# Nanobody designs against the probable chemoreceptor glutamine deamidase CheD from Desulfuromonadaceae

Target sequence: MTPLEQLPKIYLKPGELTINEHPAEVATVLGSCVAVTLYSPRHIVGAICHAMLPQGGKRGGFKYVDGALFHMLECFERLGISRDEIEAKLFGGSDMFPVLHPTKVNTVGRQNIAMAQQLLQEEGLVPRVADVGGRQGRKLIFYPHTGEVFLKRLKKTWRDG

Starting nanobody, numbered sequentially like the target: QVQLQESGGGLVQAGGSLRLSCAASGHTISSDDVGWFRQAPGKEREFVGAIFWVGGFTSYADSVKDRFTISRDNAKNTVYLEMNNLKPEDTAVYYCAALRLERDSEGEPTFKYYWGQGTQVTVSS

A model of the two together, with the target as the first chain:
Amino acid sequence: MTPLEQLPKIYLKPGELTINEHPAEVATVLGSCVAVTLYSPRHIVGAICHAMLPQGGKRGGFKYVDGALFHMLECFERLGISRDEIEAKLFGGSDMFPVLHPTKVNTVGRQNIAMAQQLLQEEGLVPRVADVGGRQGRKLIFYPHTGEVFLKRLKKTWRDG
Amino acid sequence: QVQLQESGGGLVQAGGSLRLSCAASGHTISSDDVGWFRQAPGKEREFVGAIFWVGGFTSYADSVKDRFTISRDNAKNTVYLEMNNLKPEDTAVYYCAALRLERDSEGEPTFKYYWGQGTQVTVSS
């Protein structure tokens, strides 16, 4: 294989998003943060965000679920992509600190999941895949040209430092 | 060589207040999520609350909600636990923990937890 046949590799940092009209491999690591992927199979365009907090309003930017999602949807609109052709997926939102009574703590991970699910529903998008919650971090690899997401649960260590 | 050191513990009467500090060295704590935990004799270590590096977002266990406040001073590389209206059942060793994303020996991402050594809080009736 030649270098021209290899996919560009993008690492998506917390608070970032990317919209790709060309083949790529996008990797990101989630703890309590969430990733939303949007994919148009008709236009071959994929987007992914890495949001850290649930809501920041119009000026909050991409570290917030609302800011990131609305930006990606706005970009899809400008590309002529209608809502009914978008495939959405949702990942992340782990409880990275252990809790004895999960129902007695409204963790940031759970708030991120709830906000993402609420906003997707309000925009008429039902996630095809929702792999959320738990106590393990996740590594994702997203291919914006196929919409595929590969997921690995990460080890964690409870050792004194 | 991330190191965390708690301080500010001691003996206090019920209804009193204390402020604990979690000072970091070897790393800038402003990019970490930091949790507070406590462990009473013969009991499991339990979650008290956490502060997240973005936006100063906090969460608390129900048993301490509205009495305890977590804050961060990035200039001092320190996270605080302000404890008010203390009760005898708050008696415990209090630990802070920082959560960091690091790479293992194979270059794979892994979440690591760094714990302080603890500070004793004793609330007398």

All structures and binding effects here come from computation, not from experiment.

## 1. p.Ala97Gly and p.Phe111Tyr

In the binder's CDR3, Ala97 grazes target Phe97, while Phe111 nestles among target Val29, Leu30, Gly31, Met96, Gly137 and Leu154. Do these substitutions leave affinity intact?

Prediction: No, affinity drops.

Tyr111 hydrogen-bonds to the backbone of target Gly31 but loses Val29 and Leu30; Gly97 still grazes Phe97. The hydroxyl may displace the ring, or glycine may loosen the loop, and this design cannot tell them apart.

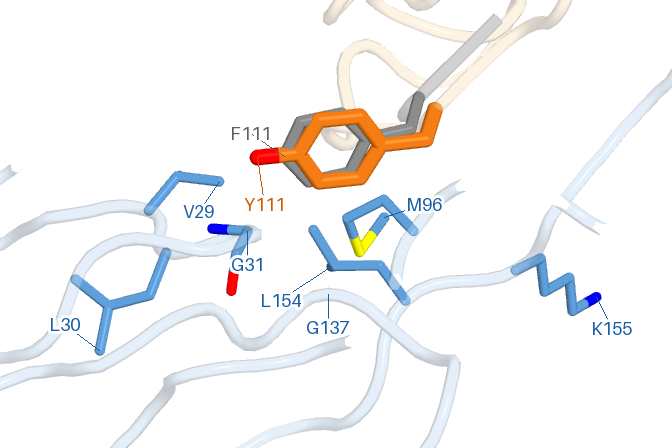
Binder p.Phe111Tyr near target Val29, Gly31 and Met96, with the old side chain gray, the new one orange and target residues blue. These views use one predicted model apiece and draw its polar contacts as dashes; the text counts only contacts that most of the models share.

## 2. p.Tyr114Asp

Binder Tyr114, in CDR3, has no lasting contact with the target. Is aspartate here good or bad for binding?

Prediction: Neither good nor bad, and the parent sequence stays.

Asp114 forms a salt bridge with target Arg159, but binder Arg100 also comes close to that arginine. Repulsion between like charges may offset the gain.

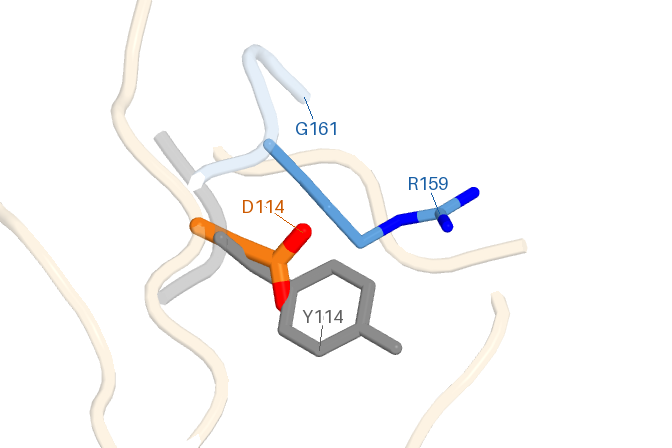
Binder p.Tyr114Asp with target Arg159 and Gly161.

## 3. p.Glu108Gly and p.Tyr114Phe

In the binder's CDR3, Glu108 forms salt bridges with target Lys139 and Lys152, while Tyr114 has no steady partner. Are these substitutions a good idea or a bad idea?

Prediction: A bad idea; binding drops.

Neither new residue keeps in contact with the target. The lost salt bridges are the likeliest cause, although neither substitution is tested alone.

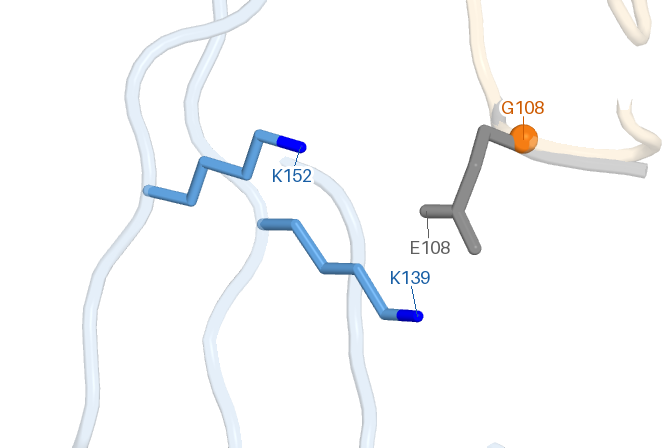
Binder p.Glu108Gly with target Lys139 and Lys152.

## 4. p.Val54Phe and p.Pro109Phe

Binder Val54, in CDR2, rests against target Met52, Leu53 and Lys63. Binder Pro109, in CDR3, meets target Val29, Lys139 and Leu154. Does affinity survive both substitutions?

Prediction: No, it falls.

Phe54 loses target Leu53, and Phe109 trades Lys139 and Leu154 for Tyr11. Either ring, or both, may be too bulky for its site.

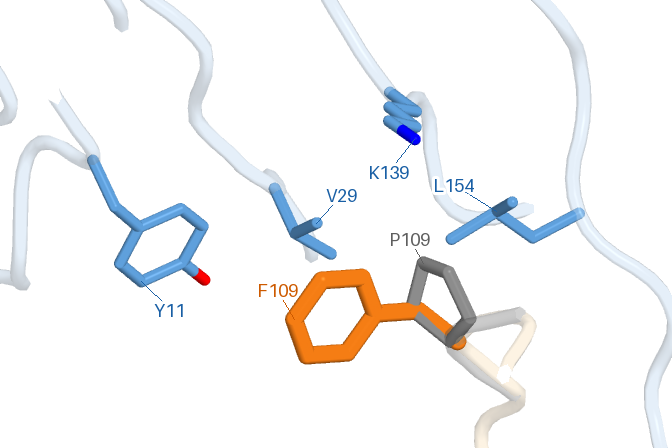
Binder p.Pro109Phe with target Tyr11, Val29, Lys139 and Leu154.

## 5. p.Val54Ala

Binder Val54 again starts against target Met52, Leu53 and Lys63. Good or bad for binding: trimming it to alanine?

Prediction: Neither, so the parent sequence is retained.

Ala54 lets go of target Lys63 but keeps Met52 and Leu53. A small nonpolar side chain seems sufficient here.

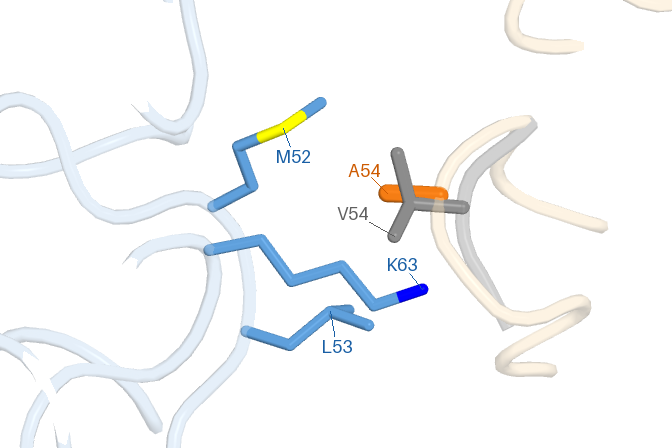
Binder p.Val54Ala with target Met52, Leu53 and Lys63.

## 6. p.Gly55Asp

Binder Gly55, in CDR2, only brushes target Leu53. Is aspartate a good idea or a bad idea for binding?

Prediction: A good idea; affinity rises, and this design becomes the parent sequence.

Asp55 lies against target Leu53, forms a salt bridge with Lys63 and hydrogen-bonds to Tyr64. The carboxylate probably helps by reaching polar partners that glycine, with no side chain, leaves unused.

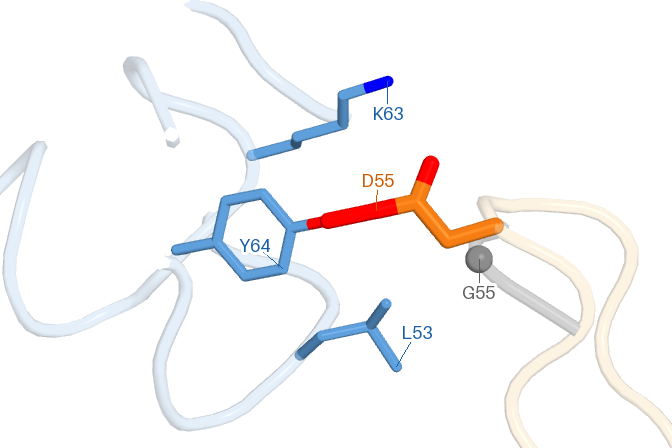
Binder p.Gly55Asp with target Leu53, Lys63 and Tyr64.

## 7. p.Thr110Leu

Binder Thr110, in CDR3, hydrogen-bonds to target Thr157 and to the backbone of Lys155. Does leucine leave affinity intact?

Prediction: Affinity actually increases, and Leu110 joins Asp55 in the parent sequence.

Leu110 gives up those hydrogen bonds and leans on target Thr157. Water can replace exposed hydrogen bonds, so nonpolar contact may be worth more here.

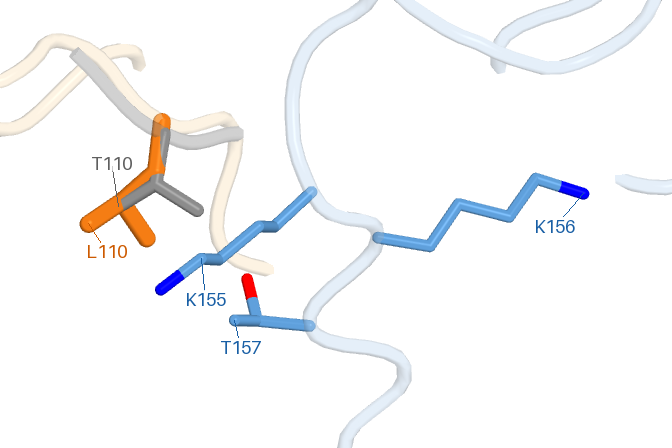
Binder p.Thr110Leu with target Lys155, Lys156 and Thr157.

## 8. p.Phe111Trp

Binder Phe111 fills the pocket formed by target Val29, Leu30, Gly31, Met96, Gly137 and Leu154. Is tryptophan good or bad for binding?

Prediction: Bad.

Trp111 makes backbone hydrogen bonds with target Lys155 and Thr157, but of the pocket it keeps only Gly31 and Met96. The larger ring probably cannot settle in as deeply.

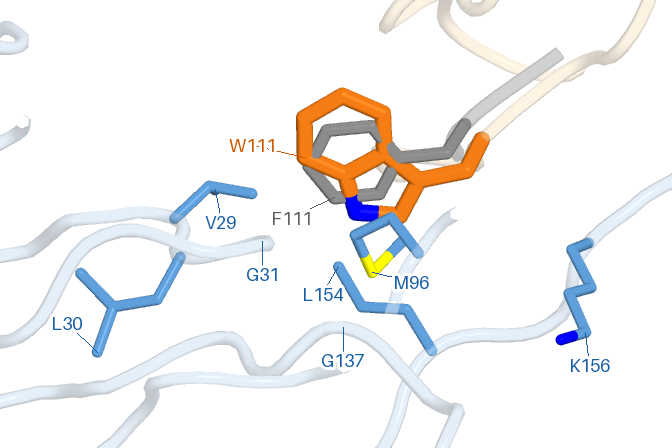
Binder p.Phe111Trp with target Val29, Leu30, Gly31, Met96, Gly137 and Leu154.

## 9. p.Phe57Gln

Binder Phe57, in CDR2, covers target Leu53 and Val108. Good idea or bad idea: glutamine in its place?

Prediction: A bad idea; binding drops sharply.

Gln57 keeps target Leu53 but loses Val108, and binder Val54 slips away from target Lys63. A polar amide is probably a poor cover for this hydrophobic patch.

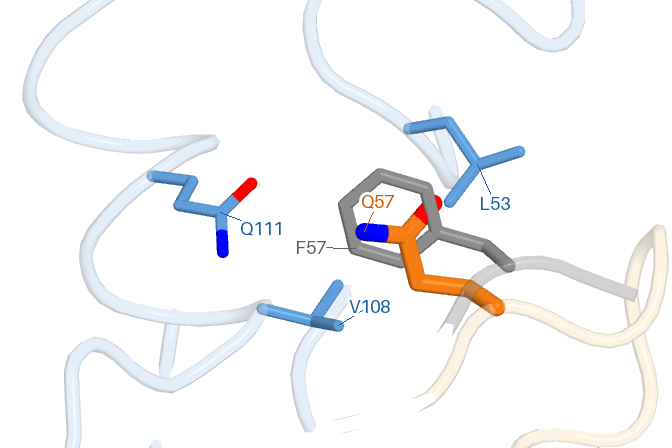
Binder p.Phe57Gln with target Leu53, Val108 and Gln111.

## 10. p.Phe57Lys

The parent sequence still has Phe57 against target Leu53 and Val108. Does lysine preserve affinity?

Prediction: No, affinity declines, though less than with glutamine.

Lys57 touches both target residues. Its hydrocarbon stem may partly stand in for the ring, but it is narrower, more flexible and tipped with a charge.

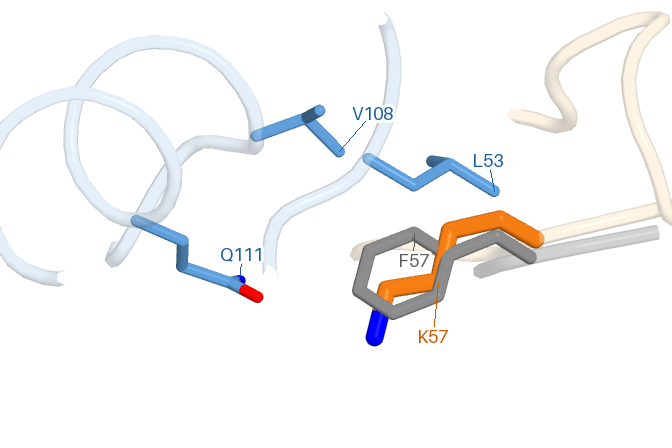
Binder p.Phe57Lys with target Leu53, Val108 and Gln111.

## 11. p.Ala50Gly

Binder Ala50, in CDR2, sits against target Phe97. Is removing its methyl group good or bad for binding?

Prediction: Bad.

Gly50 has no steady target contact. The substitution probably leaves a gap beside the target's ring and may also make the binder's backbone more flexible.

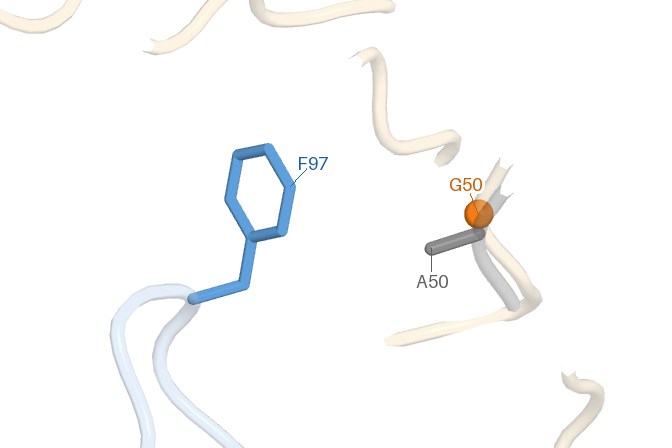
Binder p.Ala50Gly with target Phe97.

## 12. p.Trp53Ser and p.Ser59Thr

In the binder's CDR2, Trp53 touches target Met52, and Ser59 hydrogen-bonds to the backbone of target Asn106. Is this pair a good idea or a bad idea?

Prediction: A good idea; affinity rises, and both substitutions enter the parent sequence.

Ser53 makes no lasting contact, Thr59 only skims target Asn106, Val108 and Gln111, and binder Phe37 loses target Pro98. The contacts do not explain the gain, and neither substitution can be credited alone.

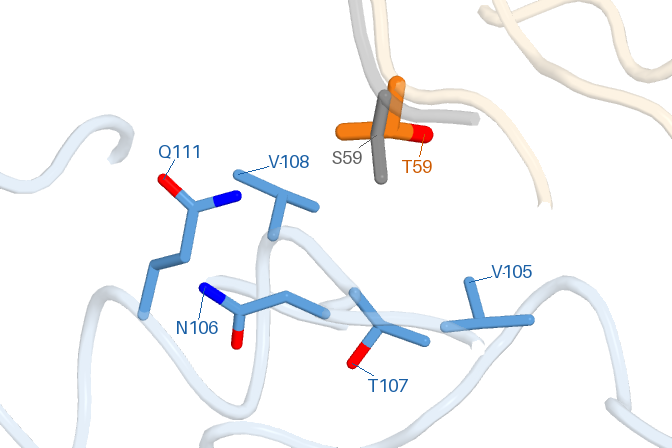
Binder p.Ser59Thr with target Asn106, Val108 and Gln111.

## 13. p.Phe111Pro

Binder Phe111 occupies its pocket between target Val29, Met96 and Leu154, and its backbone hydrogen-bonds to target Thr157. Does proline leave affinity intact?

Prediction: No, affinity falls steeply.

Pro111 keeps a backbone bond with Thr157 but touches only Met96 in the pocket. Binder Leu101, Pro109 and Tyr113 also lose contacts. The emptied pocket and a disturbed CDR3 probably outweigh the contacts gained elsewhere.

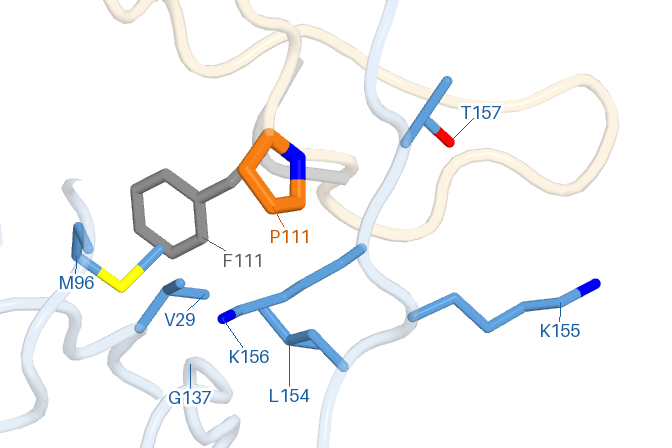
Binder p.Phe111Pro with target Val29, Met96, Leu154 and Thr157.

## 14. p.Pro109Thr

Binder Pro109 lies against target Val29, Lys139 and Leu154. Good or bad for binding: threonine here?

Prediction: Bad.

Thr109 keeps Val29 and Leu154 but loses Lys139. Binder Glu108 also loses its salt bridge to that lysine, and binder Leu110 leaves target Thr157. Proline's rigid ring may hold these neighbors in position.

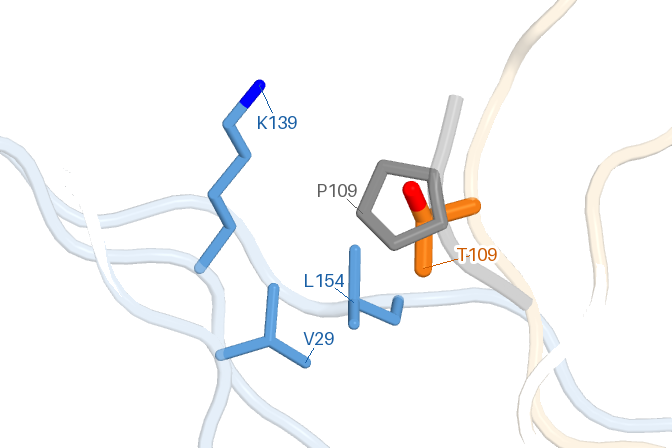
Binder p.Pro109Thr with target Val29, Lys139 and Leu154.

## 15. p.Asp33Ile

Binder Asp33, in CDR1, borders target Phe97. Is isoleucine a good idea or a bad idea for binding?

Prediction: A bad idea; binding drops a long way.

Ile33 still touches Phe97. Elsewhere, binder Asp62 loses target Lys104, binder Tyr113 loses target Thr157, and binder Lys112 approaches the like-charged target Arg159. The local contact does not explain the loss; the branched side chain may shift the surrounding loops.

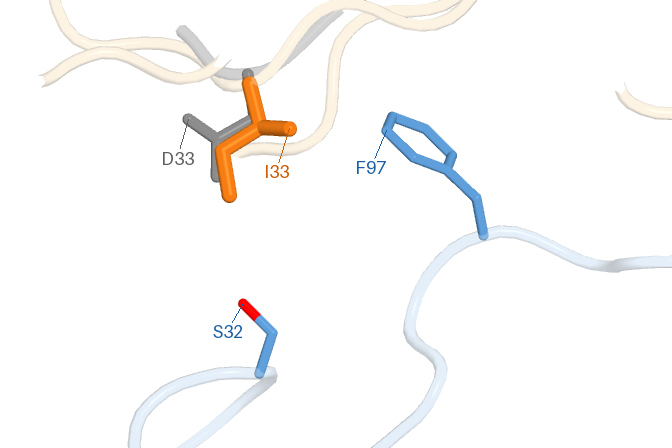
Binder p.Asp33Ile with target Ser32 and Phe97.

## The final design

The best design overall is design 12, which carries p.Trp53Ser, p.Gly55Asp, p.Ser59Thr and p.Thr110Leu. It is predicted to bind far better than the starting nanobody, and its interface is modelled with confidence.

Final sequence: QVQLQESGGGLVQAGGSLRLSCAASGHTISSDDVGWFRQAPGKEREFVGAIFSVDGFTTYADSVKDRFTISRDNAKNTVYLEMNNLKPEDTAVYYCAALRLERDSEGEPLFKYYWGQGTQVTVSS

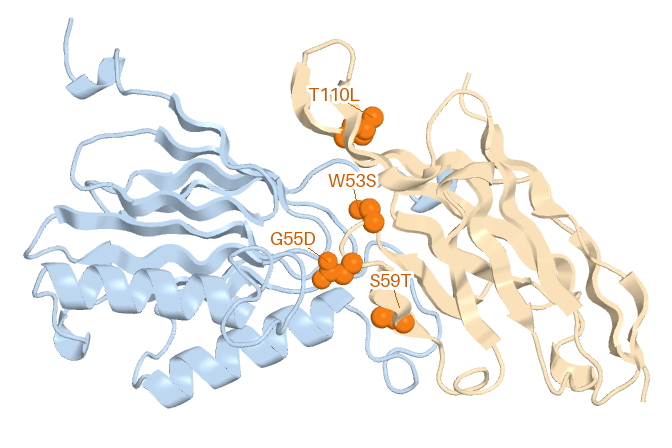
The final complex, with the target pale blue, the binder pale orange and side chains that differ from the start as orange spheres.

## What the target wants from a binder

The predictions favor closely fitted nonpolar side chains at the core of the interface. Binder Phe111 suits the pocket around target Val29, Met96 and Leu154, and binder Phe57 suits the patch at target Leu53 and Val108. Target Phe97 is cradled by binder Asp33, Phe37, Phe47, Ala50, Leu99 and Tyr113. Of these, only Asp33 and Ala50 are varied, and both are best kept.

Around that core, the predictions favor acidic side chains facing target lysines: binder Asp55 at Lys63 and probably binder Glu108 at Lys139 and Lys152. They also favor a rigid proline at binder position 109, leucine at 110, and Ser53 with Thr59 as a pair. Binder position 54 accepts valine or alanine, and 114 accepts tyrosine or aspartate.

The substitutions to avoid, on these predictions, are a larger ring or proline at binder position 111, polar or charged residues at 57, threonine at 109, glycine at 50 and isoleucine at 33.